Engineer: The target is a DUF4178 domain-containing protein from Sphingobacterium, possibly just one domain of it: MELKVYDEDGIFAIVNNDTYRSFVHEDWSLEQLQSHFAREMNRLHCIVWKVSDEGGDWLLRVVGEPSSQKSYKEFKRQIKVTNGRIYFVNYTDLTMAAQFDDETLPLRQQADWYMNLDNGYYEIEVRQMFDPEEYADEQVIEIIPKMKAEASYIETDNIVGWND

The starting minibinder is: MSMRERLAIRFFQRLQRLAQQLRRGPSEDLEEQFEDTLRKLRRLAEEAIEDGEVVTVFFEDGEPRLRIERV

Predicted complex (target, then binder):
């Protein structure tokens, strides 16, 4: 399965829209927003990562196994699927849903950005097949979901790749 | 344009939607959402503004407007 997606800030996400929670604080800050993303990742509600320093248009390729091509960078994180479907979401929409209870994912323009998965725990391998500083005919991101018998995850304070 | 500036535009677009909904009739819930959105936009502007920039939200002919200026 292939999807053409974009984000203007170079940050992307995989989200369980059933379980992803907004936070609404009278004194919010951008630090609180980033802490919220990390907290939701630790709860297996989403996977949020930095693709590039700038915005981009990417081709998501959902496959059962990684390709033989060497990736530029890669990681694995876990997420729980609860309604047979999991969404791909860009930074802007993830942020709007985090800040306002009535901003429900998926937003209409991105309603087709999903993969169907049986319910359960998944380890998602994300393989970025391109260097943002180099020319590529297509900027491919491989997405490899693997079902797991039980949750096993890495606690984090930041989205994946924030300090890279 | 910075990530913070793009986010401010999205919050502002939400204010425009809420203002349009409020013109169709008063609603305590919509007024609370409008005020909450405005407060968060002002907070975002305070955190996003480097020295010498000011974000202003004002009304012109009943329409909310956004201005970002270097001071």
């Amino acid at each position: 399965m292939e999807l053409k997606v974009y984000d203007e800030d170079g940050i992307f996400a995989i989200v369980n829209n059933d379980t992803y929670r907004s936070f609404v604080h009278e004194d919010w800050s951008l630090e609180q927003l980033q802490s919220h993303f990390a907290r939701e990742m630790n709860r297996l509600h989403c996977i949020v990562w930095k693709v590039s320093d700038e915005g981009g248009d990417w081709l998501l390729r959902v496959v059962g196994e990684p390709s033989s091509q060497k990736s530029y960078k890669e990681f694995k994180r876990q997420i729980k699927v609860t309604n047979g479907r999991i969404y791909f979401v860009n930074y802007t929409d993830l942020t709007m849903a985090a800040q306002f209870d009535d901003e429900t994912l998926p937003l209409r323009q991105q309603a087709d950005w999903y993969m169907n998965l049986d319910n359960g725990y998944y380890e998602i391998e994300v393989r970025q097949m391109f260097d943002p500083e180099e020319y590529a005919d297509e900027q491919v991101i491989e997405i490899i979901p693997k079902m797991k018998a039980e949750a096993s995850y890495i606690e984090t304070d930041n989205i994946v790749g924030w300090n890279d | 344009m910075s990530m913070r500036e793009r986010l401010a535009i999205r919050f502002f677009q939400r204010l425009q939607r809420l203002a349009q909904q409020l013109r169709r009739g008063p609603s305590e819930d919509l007024e609370e959402q409008f005020e909450d959105t405005l407060r968060k936009l002002r907070r975002l502007a305070e955190e996003a503004i480097e020295d010498g920039e000011v974000v202003t939200v004002f009304f012109e002919d009943g329409e909310p407007r956004l201005r970002i200026e270097r001071v």

Analyst: All structures and binding effects here are predicted by computation, not measured in a laboratory.

Engineer: What happens with phenylalanine in place of Leu7, in the binder's first helix?

Analyst: A large predicted loss. Leu7 rests against the target's Thr95. The ring also reaches Tyr91 and Thr92, but binder Arg4 leaves target Leu30 and binder Arg14 leaves target Met96. The extra bulk may disturb how the helix sits.

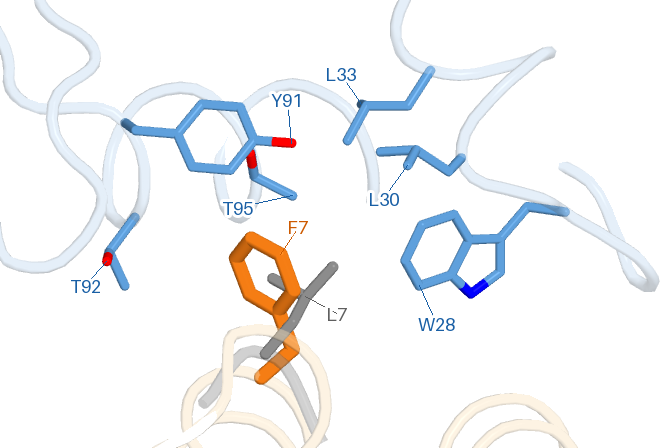
Phenylalanine in place of Leu7 by target Tyr91, Thr92 and Thr95, with the old side chain gray, the new one orange and target residues blue. Throughout, dashed lines are the polar contacts of just the one model drawn; a bond that most other predictions lack is treated as absent in the text.

Engineer: And tryptophan in place of Arg14, with phenylalanine in place of Leu44 in the second helix?

Analyst: The calculation strongly disfavors the pair and finds no reliable binding arrangement. Arg14 lies against target Met96 and Phe100 and forms salt bridges with Asp102 and Glu103, which tryptophan cannot do. Leu44 rests on target Trp28. Either mutation could be responsible.

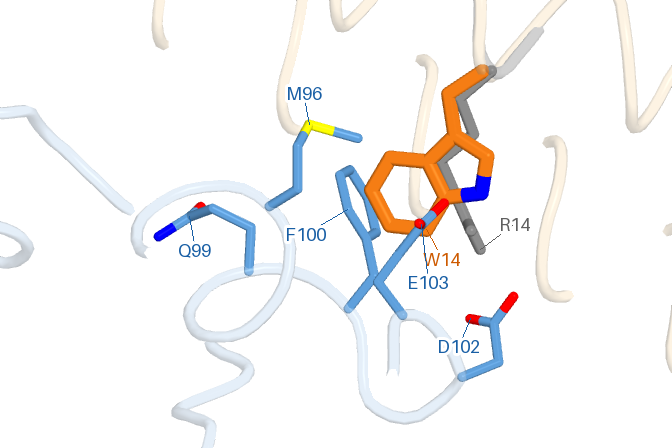
Tryptophan in place of Arg14, overlaid on the earlier pose, with target Met96, Phe100, Asp102 and Glu103.

Engineer: What about arginine in place of Gln33, in the second helix?

Analyst: Predicted affinity is higher. Glutamine only grazes target Asp102, whereas arginine lies against it and forms salt bridges with it and Asp101. A long, positive side chain seems to suit this acidic loop, even though binder Arg4 loses touch with target Leu30. This variant becomes the incumbent, the best design so far and the basis for further mutations.

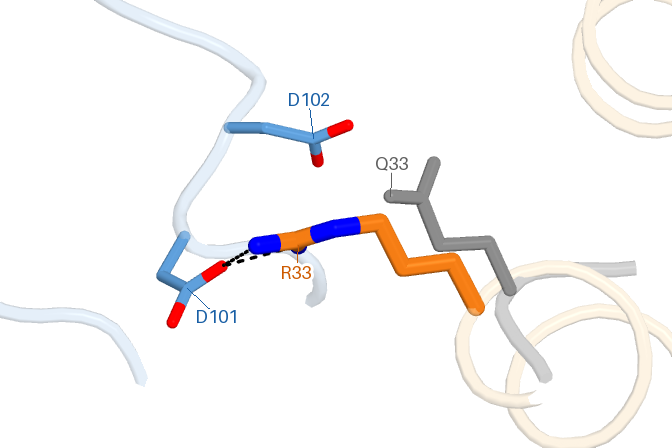
Arginine in place of Gln33, with target Asp101 and Asp102.

Engineer: Suppose we put leucine in place of Arg6, early in the first helix.

Analyst: That gives a predicted loss. Arg6 forms salt bridges with target Glu8 and Asp9 and a hydrogen bond to the Glu8 backbone. Leucine merely touches Glu8, apparently offering too little in exchange.

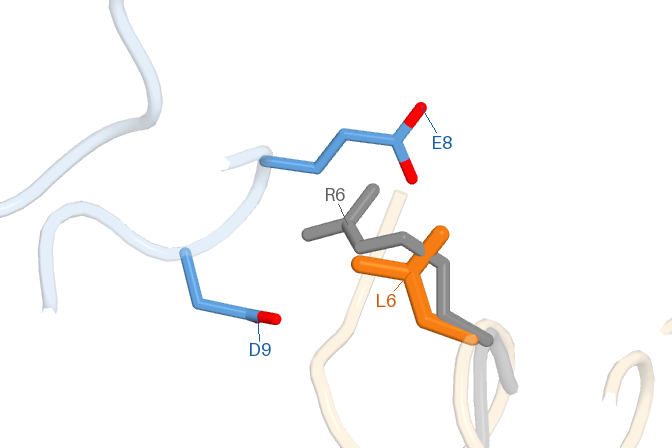
Leucine in place of Arg6, with target Glu8 and Asp9.

Engineer: How about isoleucine in place of Leu7 and histidine in place of Arg10?

Analyst: The pair is disfavored by the calculation. The binder docks differently, with position 7 moving from target Thr95 to Trp28. Arg10 lies along target Thr92 and Met96 and pairs with Asp93, while the shorter, mostly neutral histidine hydrogen-bonds to Asp9 instead. Which mutation drives the shift is unclear.

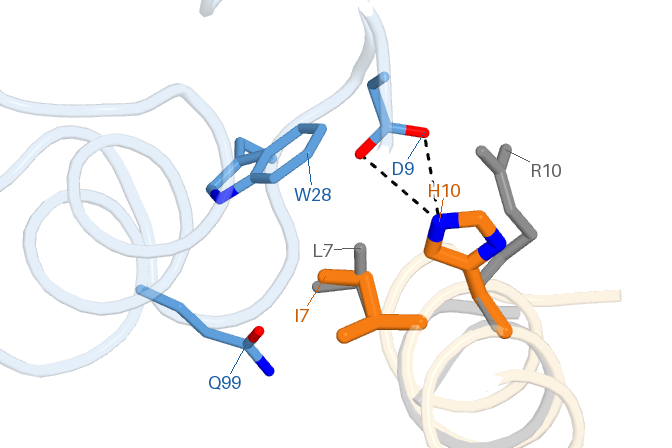
Isoleucine in place of Leu7 and histidine in place of Arg10, with the old binder overlaid on the new pose, by target Asp9 and Trp28.

Engineer: What does methionine in place of Lys40 do in the second helix?

Analyst: Predicted affinity is lower. Both side chains lie against target Trp28 and Phe100, but methionine only touches Gln99, where lysine hydrogen-bonds to the backbone. The position probably benefits from a polar tip as well as a greasy stem.

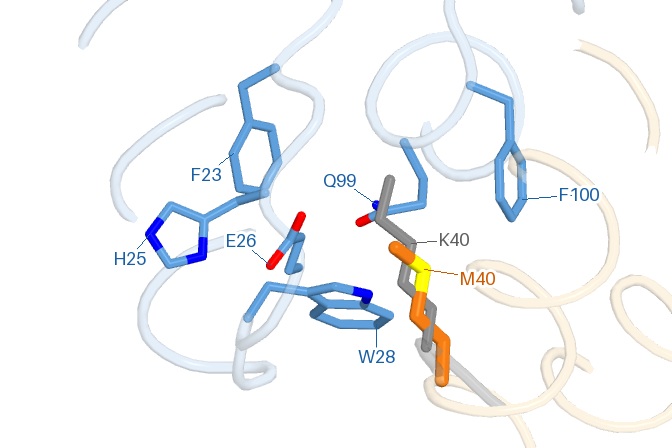
Methionine in place of Lys40, with target Trp28, Gln99 and Phe100.

Engineer: Take tyrosine in place of Arg10 and methionine in place of Arg17, both in the first helix.

Analyst: The predicted loss is large, with no dependable model of the complex. Neither replacement can keep its arginine's salt bridge, Arg10 to target Asp93 or Arg17 to target Glu103. Losing positive charge against this acidic face is a plausible cause, though the mutations cannot be judged separately.

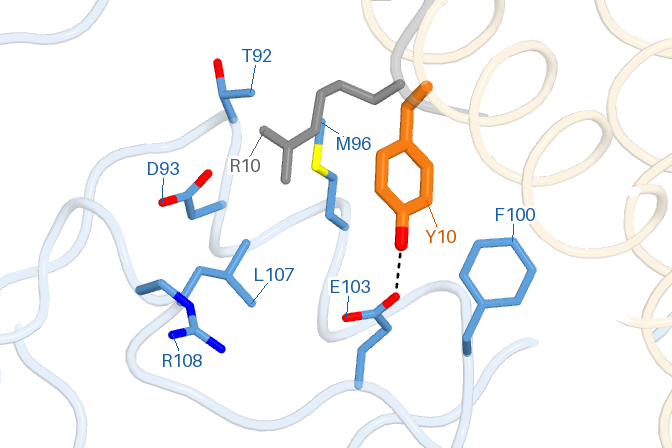
Tyrosine in place of Arg10, with target Thr92, Asp93 and Met96.

Engineer: And leucine in place of Met3, together with proline in place of Arg6?

Analyst: The calculation favors this variant. Leu3 keeps methionine's contacts with target Asp9 and Tyr91, adding Trp162 and a hydrogen bond from its own backbone to Tyr91. Pro6 gives up arginine's polar bonds but nestles against target Glu8 and Asp9. Binder Leu7 also gains target Tyr91, and binder Arg10 hydrogen-bonds to Thr92. The start of the helix seems to sit more snugly, and both mutations enter the incumbent.

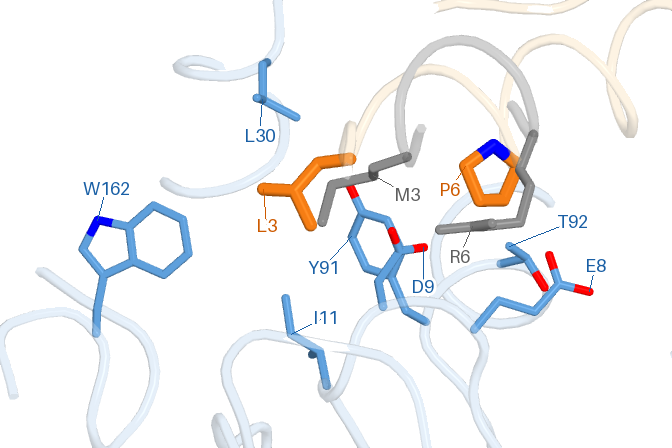
Leucine in place of Met3 and proline in place of Arg6, with target Glu8, Asp9, Tyr91 and Trp162.

Engineer: What about alanine in place of Leu7 and proline in place of Arg33?

Analyst: They are heavily disfavored by the calculation, which yields no trustworthy placement. Leu7 now sits among target Trp28, Tyr91, Thr92 and Thr95, a space alanine would underfill. Proline cannot pair with target Asp101 and Asp102, and may distort the second helix. Either could explain the result.

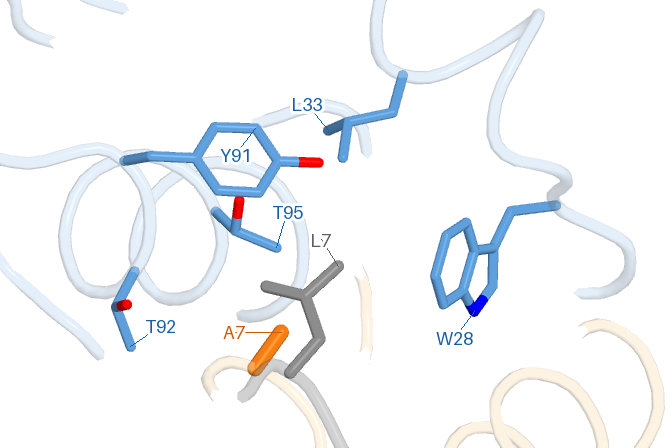
Alanine in place of Leu7, with target Trp28, Tyr91, Thr92 and Thr95.

Engineer: How does glutamate in place of Arg4 fare with leucine in place of Arg39?

Analyst: Predicted affinity is much lower. In the incumbent, Arg4 touches target Leu30 and Arg39, in the second helix, skims Glu26. Neither replacement makes a lasting contact. Binder Leu3, Pro6 and Leu7 lose target Trp162, Asp9 and Tyr91 respectively, although Leu7 gains Met96. A more negative binder may suit this acidic target poorly.

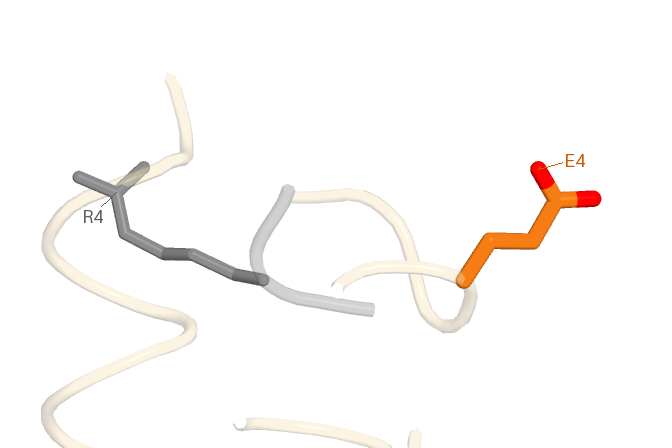
Glutamate in place of Arg4, with the old binder overlaid on the new pose and no target residue near enough to draw.

Engineer: What if we put arginine back in place of Pro6, keeping Leu3?

Analyst: The result is a predicted loss. Arginine recovers its bonds to target Glu8 and Asp9, but binder Leu3 loses target Trp162, and binder Leu7 loses Tyr91 and Thr92. So proline itself contributes, perhaps by letting its neighbors settle closer, which appears to outweigh the salt bridges.

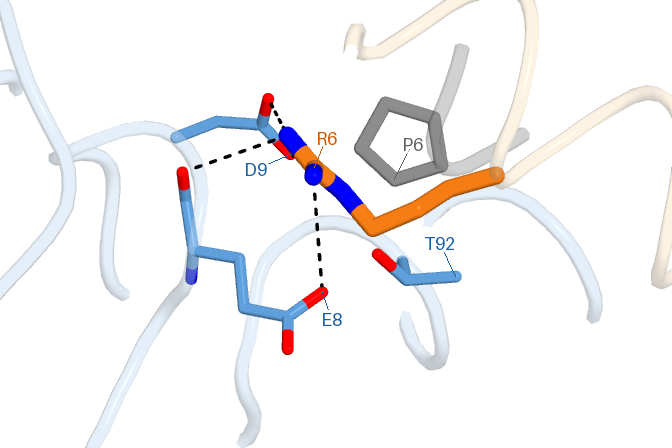
Arginine in place of Pro6, with target Glu8, Asp9 and Thr92.

Engineer: Consider serine in place of Lys40 and phenylalanine in place of Glu47, both in the second helix.

Analyst: The calculation disfavors them by a wide margin. Short serine loses the hydrogen bond to the target's Gln99 backbone and hardly reaches Phe100. Glu47 touches target Trp28 and Ser29 and hydrogen-bonds to the Leu30 backbone, whereas phenylalanine just leans on Leu30. Binder Leu3 and Pro6 lose contacts too. The missing backbone bonds may be the cause, but their shares are unknown.

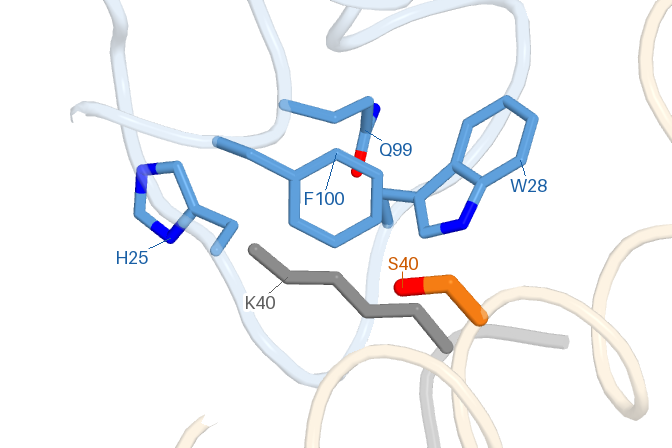
Serine in place of Lys40, with target Trp28, Gln99 and Phe100.

Engineer: And valine in place of Arg14 with alanine in place of Glu47?

Analyst: Predicted affinity falls sharply. The binder adopts another orientation, with Val14 at target Glu8 and Ala47 at Phe100. These small side chains cannot reproduce the arginine's salt bridges to target Asp102 and Glu103 or the glutamate's bond to the Leu30 backbone, which together may hold the original arrangement.

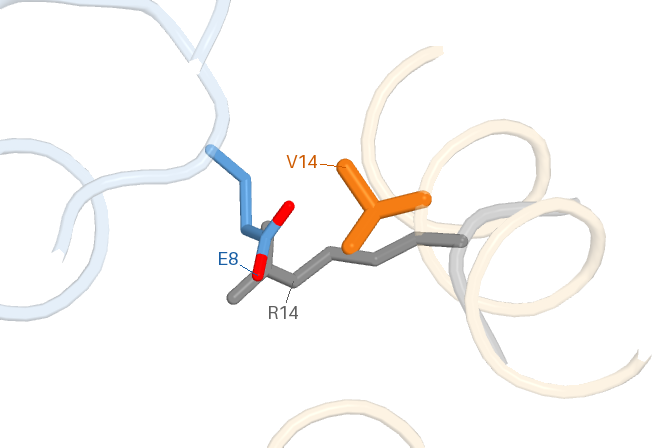
Valine in place of Arg14, with the old binder overlaid on the new pose, by target Glu8.

Engineer: What does phenylalanine in place of Arg4 do alone?

Analyst: It brings a predicted loss. Arginine touches target Leu30, but the ring finds no stable partner. Binder Met1 gains target Ile11 and Trp162, while binder Leu3 loses Trp162 and Pro6 loses Asp9. As with glutamate here, lost positive charge or a shifted helix start could matter.

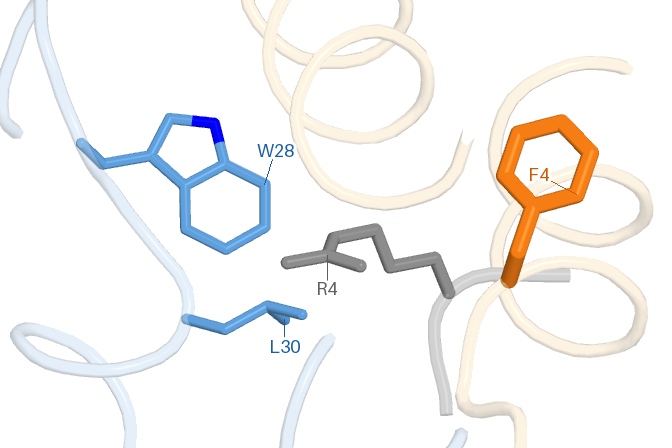
Phenylalanine in place of Arg4, with target Trp28 and Leu30.

Engineer: How about valine in place of Glu5 and glutamate in place of Asp36?

Analyst: A predicted gain, and both carry forward into the incumbent. In the second helix, Asp36 scarcely reaches target Phe100, while the longer glutamate rests against it. Binder Met1 also picks up target Lys50 and Asp53. Position 5 makes no persistent contact either way, though valine removes a negative charge. Neither mutation can be credited alone.

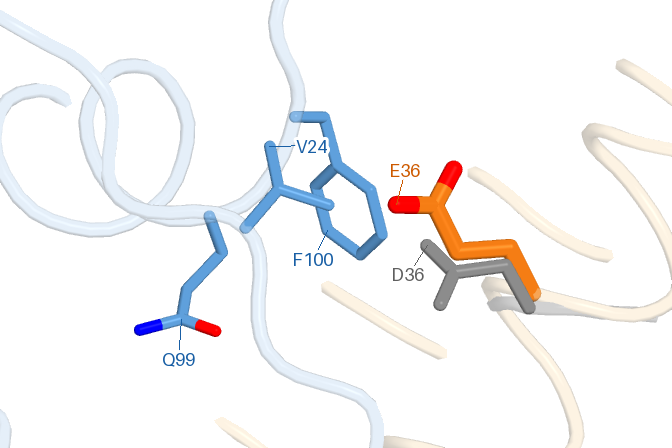
Glutamate in place of Asp36, with target Val24, Gln99 and Phe100.

Engineer: What happens with lysine in place of Leu44?

Analyst: Predicted affinity drops steeply. Leucine covers target Trp28, but lysine only brushes Asp27. Binder Lys40 gains target Glu26, while binder Met1, Leu3 and Arg4 each lose an interaction. Even on an acidic target, this spot seems to need hydrophobic contact more than charge.

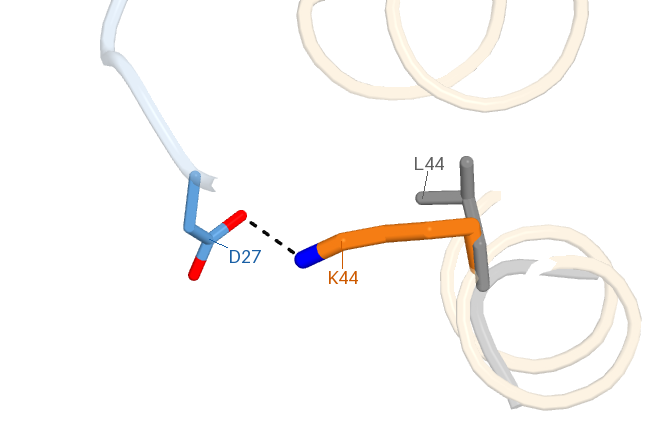
Lysine in place of Leu44, with the old binder overlaid on the new pose, by target Asp27.

Engineer: And glutamine back in place of Arg33?

Analyst: The reversal is disfavored by the calculation. The salt bridges to target Asp101 and Asp102 vanish, leaving a faint touch on Asp102. This supports the value of a positive charge beside that loop.

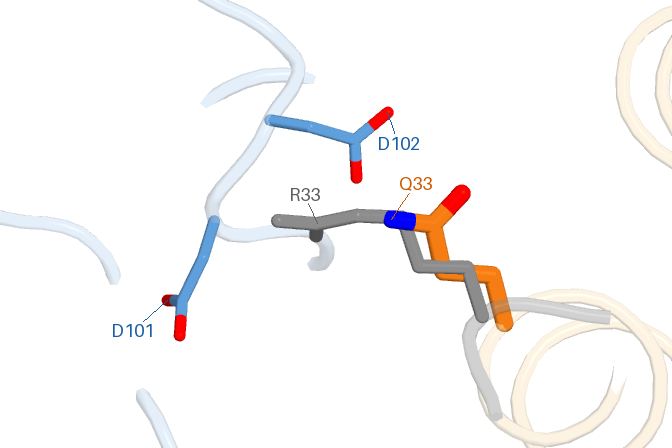
Glutamine in place of Arg33, with target Asp101 and Asp102.

Engineer: What about tryptophan in place of Arg10?

Analyst: There is a large predicted loss. Tryptophan still touches target Thr92, but loses the hydrogen bond to it, the contact with Met96 and the salt bridge with Asp93. The site appears to prefer a flexible, charged side chain to a ring, consistent with the histidine and tyrosine variants.

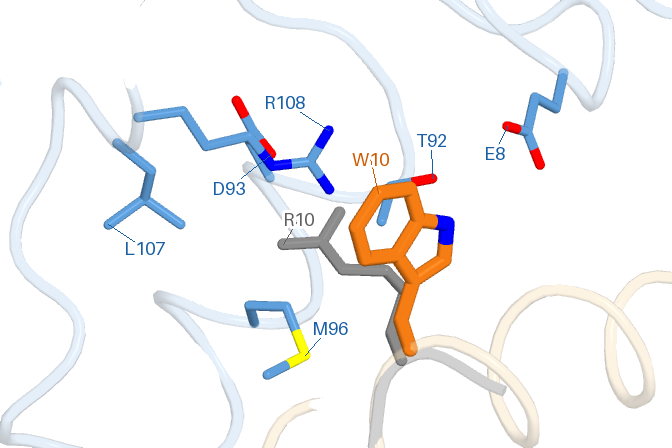
Tryptophan in place of Arg10, with target Thr92, Asp93 and Met96.

Engineer: Which design is best overall?

Analyst: The incumbent carrying Leu3, Val5, Pro6, Arg33 and Glu36. Its predicted affinity is far higher than the starting design's, and its interface is modelled with confidence: MSLRVPLAIRFFQRLQRLAQQLRRGPSEDLEERFEETLRKLRRLAEEAIEDGEVVTVFFEDGEPRLRIERV

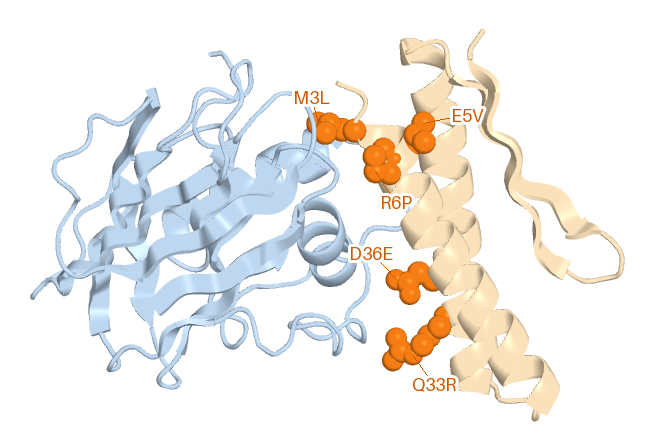
The final complex, with the target pale blue, the binder pale orange and side chains that differ from the start as orange spheres.

Engineer: So what does this target want from a binder?

Analyst: The predictions favor a hydrophobic center bordered by positive charges. Binder Leu7, Phe11 and Leu44 gather around target Trp28, with Phe11, never varied, also covering Met96 and Phe100. Binder Arg10 pairs with target Asp93, Arg14 with Asp102 and Glu103, Arg17 with Glu103, and Arg33 with Asp101 and Asp102. The evidence is most direct for Arg10 and Arg33, since Arg14 and Arg17 change only alongside other mutations.

The calculation also favors long side chains with polar tips that reach the target's backbone: Lys40 at Gln99 and, less certainly, Glu47 at Leu30. Near the binder's N-terminus, it favors keeping Arg4 and having Pro6 alongside Leu3, which fits against target Tyr91 and Trp162. By these predictions, the things to avoid are rings at binder positions 4, 7 and 10, lysine at 44, and uncharged replacements for Arg33 or Lys40.